The target is a Dabb family protein from Actinomycetes, possibly a single domain of it.

Target sequence: MSIRHIVLFKFRSGVTWADPRVAEAARMSKSHGQHIDEIQEWWAGPDVYRRDNSYDFAVMGLFADHDALSRYQAHPHHQKGTVLWRELATWIVLDLDEERARQETS

Starting nanobody, numbered sequentially along the chain: QVQLQESGGGLVQAGGSLRLSCAASAALFSIYTMGWYRQAPGKERAAAAAATSGGDTFAADSVKGRFTISRDNAKNTVYLQMNSLKPEDTAVYYCAAFRYYDSNQTYWGQGTQVTVSS

Predicted complex (target, then binder):
Amino acid sequence: MSIRHIVLFKFRSGVTWADPRVAEAARMSKSHGQHIDEIQEWWAGPDVYRRDNSYDFAVMGLFADHDALSRYQAHPHHQKGTVLWRELATWIVLDLDEERARQETS
Amino acid sequence: QVQLQESGGGLVQAGGSLRLSCAASAALFSIYTMGWYRQAPGKERAAAAAATSGGDTFAADSVKGRFTISRDNAKNTVYLQMNSLKPEDTAVYYCAAFRYYDSNQTYWGQGTQVTVSS
């Protein structure tokens, strides 16, 4: 079962894209797709619509199975990202069954 | 439950070195990411360096090449070697412990002051 991994980041109070620490953390997260073999597809980017309930940044990945996702989460390159983000943002996670979540007809 | 105690802070001249230590009282110390965060006067607390549970190490861009973290799982201790210190490194340095998948729970020490004079 392929897993679509989605993470939404919300900046802590007073933190903005002007902070060079945010740029460092976002660059680290974006680069995970180039350094972590378990990642089959990788996307990272800022929210651009900016509603009152918008988060600030997201990553999305595709993994072959639960064990691949677990190895990604433990990977040193991913862990460096979590070190950088912890004082800049909080985040929430959603993991989907990729095949069942795809809409074939509507 | 994780309790952390920093030591080794103090006053040092620019260009000098200090070594910080953090002793942890934790069952299964080896499962935690251990980090050093610092808070300069009037600034937010920011990452400086970390050592993963698997032993890989990282440094934030602001200290890369100057600070080196190491951990000794047998002694439940993490160290921060700080070289080529600059006045902008003046801060309270906090030891931190967390699980990489847990976004909400970070264990903190009380902090140790590092002051770098010009």

Every structure and binding outcome here is computed, and none has been measured.

We begin with two replacements in the nanobody, Thr52 to Ile in CDR2 and Gln105 to Lys in CDR3. This variant is predicted to bind better and becomes the incumbent. Thr52 rested against the target's Gln79, while the more hydrophobic Ile also reaches Pro76. Lys105 only grazes the target's Arg86, to whose backbone Gln105 was hydrogen-bonded, and our Phe58 gains contact with the target's Leu84. We cannot apportion the credit between the replacements.

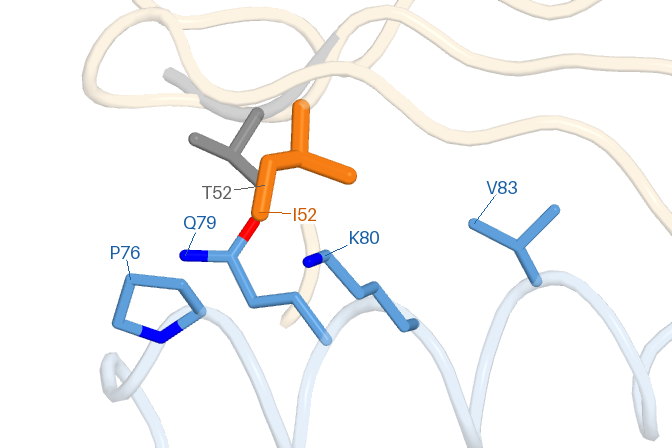
Thr52 to Ile, with the old side chain gray, the new one orange, and the target's Pro76, Gln79, Lys80 and Val83 blue. The close-ups each come from a single predicted structure, whose polar contacts are dashed; only those that persist from model to model count as bonds in the text.

Next we take Ala50 to Leu in CDR2, and the modelled interface deteriorates. Both residues touch the target's Val83, but the nanobody now sits differently. CDR3 finds new contacts, while framework Tyr37 loses its hold on the target's Val83 and Glu87. There is probably little spare room here, so we keep Ala.

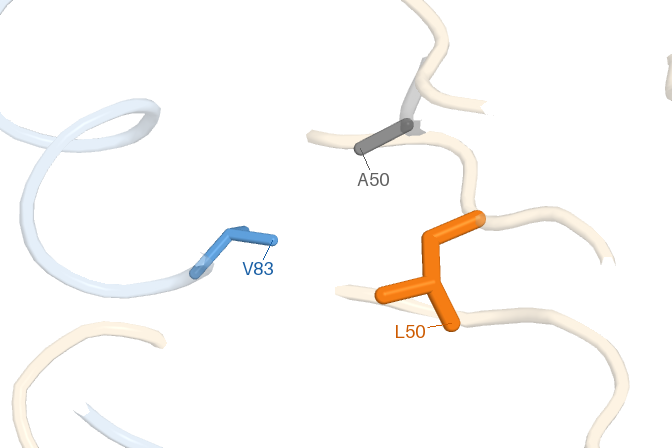
Ala50 to Leu, beside the target's Val83.

With Ser53 to Tyr, also in CDR2, the modelled interaction gets stronger, and we have a new incumbent. The backbone hydrogen bond with the target's Gln79 is unchanged. The gains are nearby, where our Ile52 now touches the target's Lys80 and our Asp56 forms a salt bridge with it. Tyr may help by settling the loop.

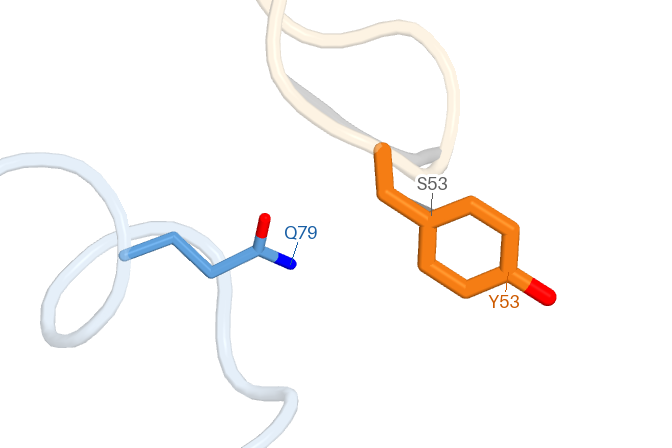
Ser53 to Tyr, beside the target's Gln79.

In CDR3, Tyr100 to Met is predicted to bind far worse. The Tyr ring lay against the target's Gln73, Ala74 and Gln79, and with Met no reliable placement of the nanobody emerges. A flexible chain seems a poor substitute for that flat surface.

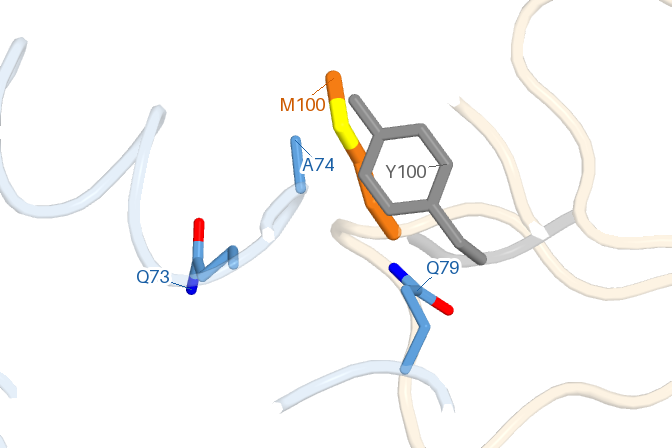
Tyr100 to Met, with the target's Gln73, Ala74 and Gln79.

Now we combine Ala50 to Trp with Phe98 to Trp in CDR3. The variant underperforms heavily in silico. Trp50 still touches the target's Val83, but Trp98 keeps Arg86 and lets go of Val83. The nanobody moves, and its Tyr37 again comes away. Crowding around Val83 is plausible, though either replacement could be responsible.

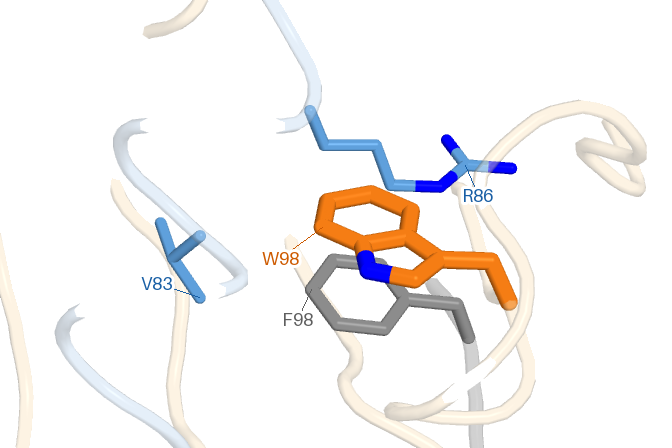
Phe98 to Trp, with the target's Val83 and Arg86.

Phe58 to Trp, in CDR2, is expected to give a much weaker binder. Either ring lies against the target's Lys80, Val83 and Leu84. Our Thr33 gains a hydrogen bond to the target's Gln79, but our Tyr37 loses its side-on contact with Val83, and our Glu44 and Ala46 release the target's Arg21. The larger ring may lever the framework away.

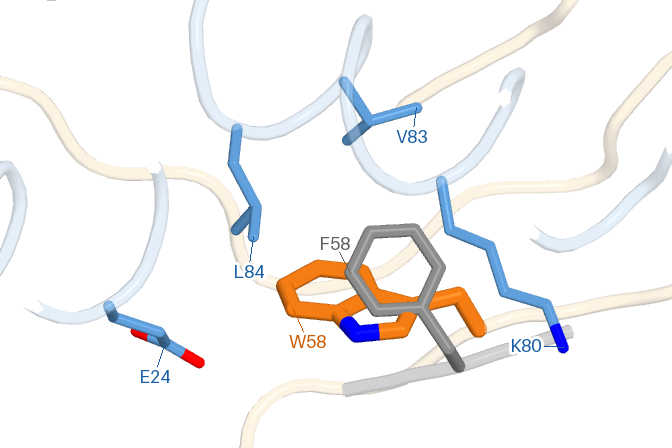
Phe58 to Trp, with the target's Glu24, Lys80, Val83 and Leu84.

For Tyr100 to Gln, the modelled interface deteriorates sharply. Gln still reaches the target's Ala74 and Gln79 but misses Gln73, and our Tyr53 loses its backbone hydrogen bond with Gln79. Polarity alone apparently cannot do the job of Tyr.

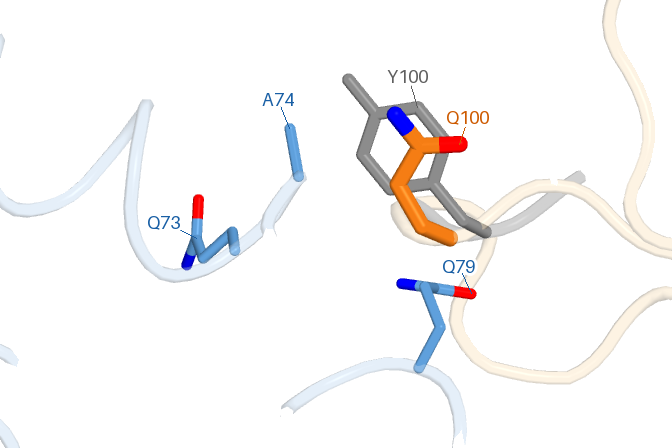
Tyr100 to Gln, with the target's Gln73, Ala74 and Gln79.

Phe58 to Ser is predicted to bind far worse, leaving the complex without a dependable arrangement. Presumably a small polar residue cannot cover the target's Val83, Leu84 and the hydrocarbon stem of Lys80 as Phe does.

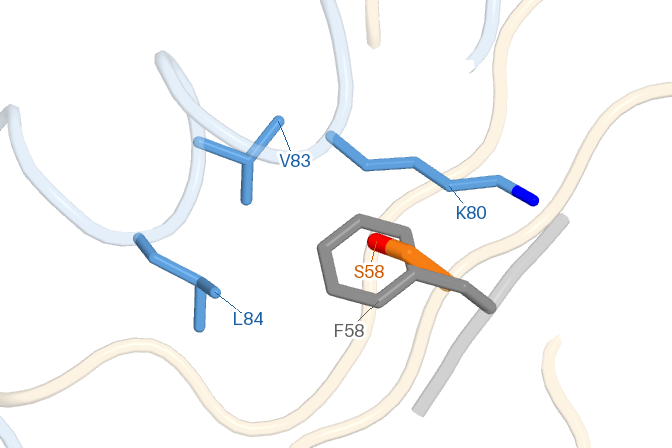
Phe58 to Ser, laid onto the earlier design's pose, with the target's Lys80, Val83 and Leu84.

Taking Ile52 back to Thr makes the modelled interaction much weaker. Ile spanned the target's Pro76, Gln79 and Lys80, whereas the Thr variant cannot be positioned with any certainty. This isolates position 52 and suggests that, in the incumbent, the larger nonpolar side chain matters.

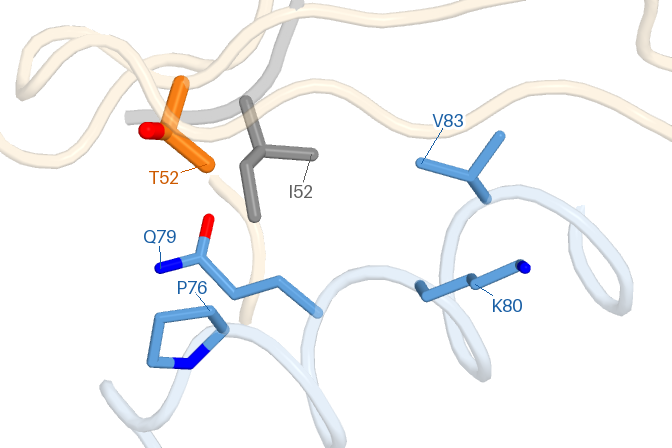
Ile52 to Thr, with the target's Pro76, Gln79, Lys80 and Val83.

Phe58 to Tyr adds only a hydroxyl, yet it underperforms by a wide margin in silico. The nanobody relocates, with the ring leaving the target's Lys80, Val83 and Leu84 for Ala18, Asp19 and Pro20, and the framework losing Arg21. The original site seems to need both the size and the nonpolar character of Phe.

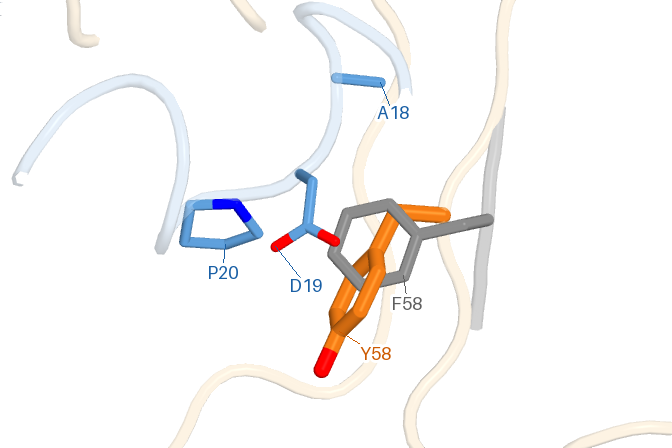
Phe58 to Tyr, with the old binder laid onto the new pose, near the target's Ala18, Asp19 and Pro20.

Tyr100 to Phe removes a hydroxyl, and this variant is expected to be a far weaker binder. The ring abandons the target's Gln73, Ala74 and Gln79 for His78, Trp91 and Val93, while framework contacts with Arg21 and Val83 are lost. The hydroxyl may help hold the ring at its fairly polar site, although no hydrogen bond from it is seen.

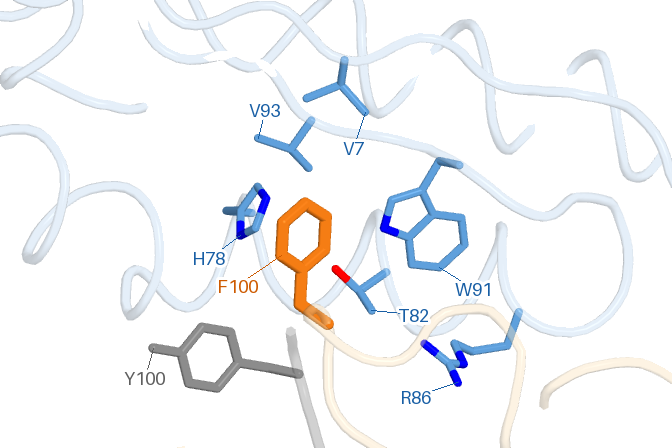
Tyr100 to Phe, with the old binder laid onto the new pose, near the target's Val7, His78, Thr82, Arg86, Trp91 and Val93.

When we pair Phe98 to Glu with Asp102 to Arg in CDR3, the modelled interface deteriorates severely, and no convincing complex forms. Phe98 lay against the target's Val83 and Arg86, and Asp102 shared a backbone hydrogen bond with Arg86. Placing a charge beside Val83 could be costly, as could bringing Arg near Arg86, and we cannot separate the two.

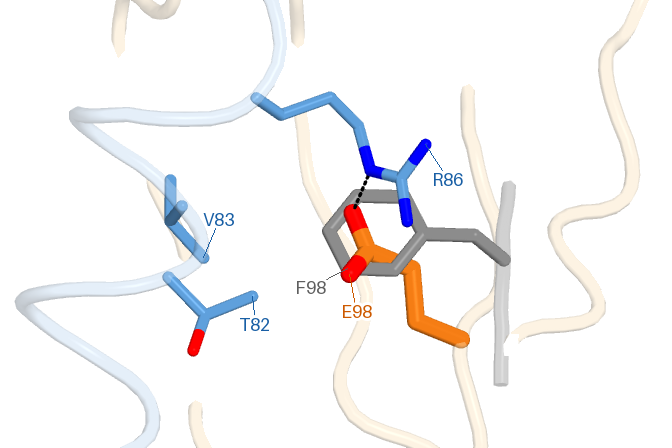
Phe98 to Glu, with the target's Thr82, Val83 and Arg86.

In CDR1, Thr33 to Ser is predicted to bind far worse. Thr only brushed the target's Gln79 and Val83, and Ser actually gains a hydrogen bond to Gln79. The contacts do not explain this result.

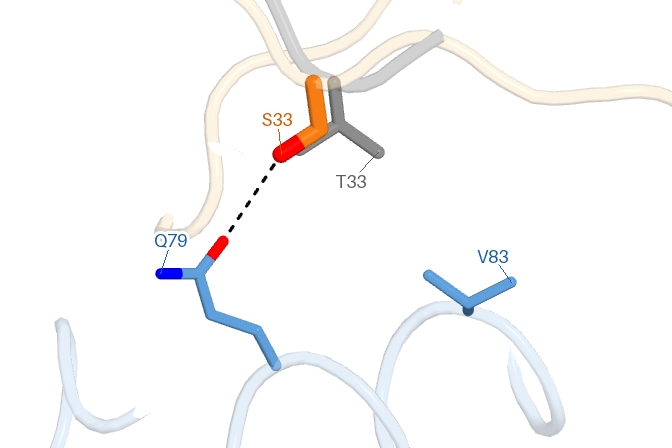
Thr33 to Ser, with the target's Gln79 and Val83.

Ile31 to Arg, also in CDR1, outperforms the incumbent in silico and takes its place. Neither residue makes lasting contact with the target, and our Tyr37 even loses its side-on contact with the target's Val83. Again, the contacts offer no explanation.

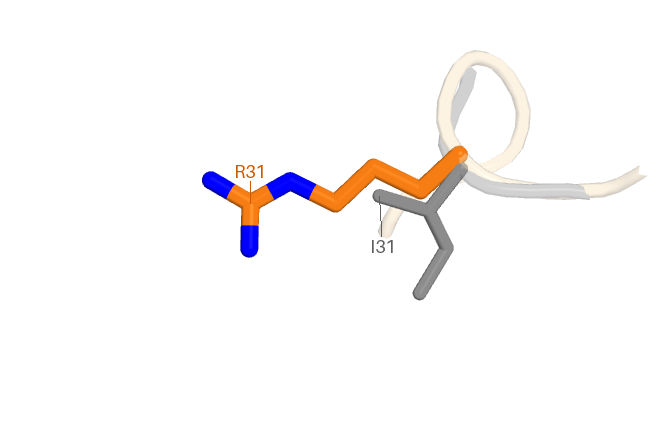
Ile31 to Arg, with no target residue close enough to be drawn.

With Tyr100 to Trp and Lys105 to Gly together, the modelled interaction gets much weaker. Trp keeps the contacts with the target's Gln73, Ala74 and Gln79. Lys105, which in the incumbent has a backbone hydrogen bond with the target's Arg86, gives way to a Gly that hardly meets it. A looser loop or an ill-fitting ring could be the cause.

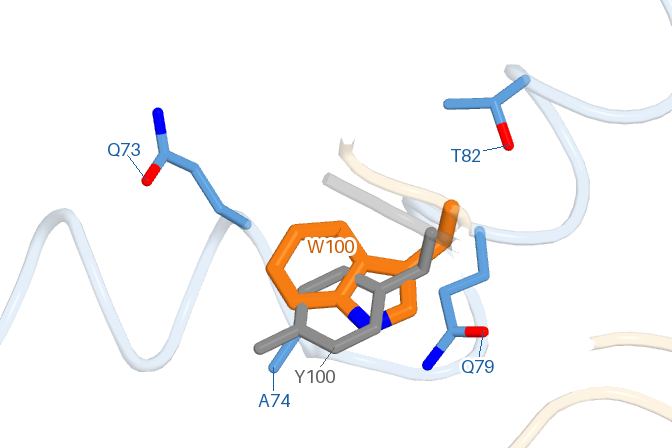
Tyr100 to Trp, with the target's Gln73, Ala74, Gln79 and Thr82.

Ile52 to Ala is expected to make a much weaker binder. Ala still touches the target's Pro76 and Gln79 but falls short of Lys80. Our Asp56 loses its salt bridge to that lysine, and our Glu44 releases the target's Val15 and Arg21. As with Thr, the smaller side chain seems to leave CDR2 poorly supported.

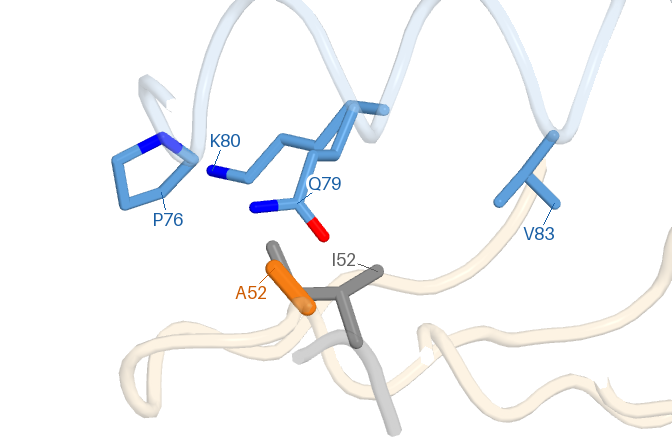
Ile52 to Ala, with the target's Pro76, Gln79, Lys80 and Val83.

The best design overall therefore carries Ile31 to Arg, Thr52 to Ile, Ser53 to Tyr and Gln105 to Lys. It is predicted to bind far better than the starting nanobody, with a confidently modelled interface.

Final sequence: QVQLQESGGGLVQAGGSLRLSCAASAALFSRYTMGWYRQAPGKERAAAAAAIYGGDTFAADSVKGRFTISRDNAKNTVYLQMNSLKPEDTAVYYCAAFRYYDSNKTYWGQGTQVTVSS

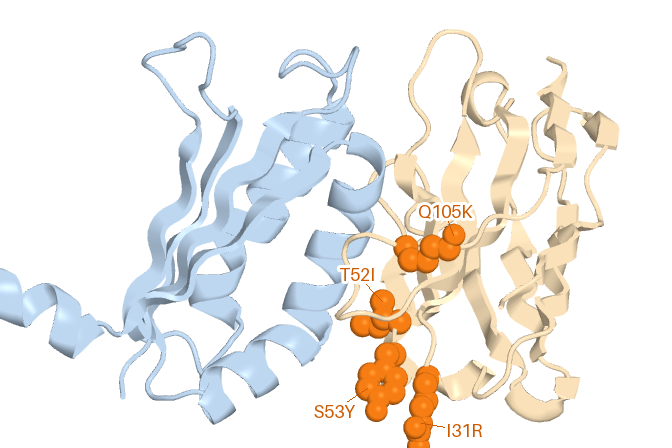
The final complex, with the target pale blue, the nanobody pale orange, and side chains that differ from the start as orange spheres.

So what does this target want? The predictions favor a close, largely nonpolar fit along its helical surface from Gln73 to Glu87. On the nanobody, that means Ile52 across the target's Pro76, Gln79 and Lys80, Phe58 over Lys80, Val83 and Leu84, a small Ala50 against Val83, and Tyr100 beside Gln73, Ala74 and Gln79. Phe98 also covers Val83, though it was never replaced alone. Tyr53, Thr33 and Arg31 are favored for less clear reasons.

Around this core, the preferred model has salt bridges from our Asp56, Arg45 and Asp61 to the target's Lys80, Glu87 and Arg27, respectively. CDR3 hydrogen-bonds to the target's Arg86, and the framework engages Arg21 and Val83. The predictions argue against adding bulk at nanobody position 50, shrinking 52 or 33, and exchanging Phe58 or Tyr100, even for a close aromatic relative.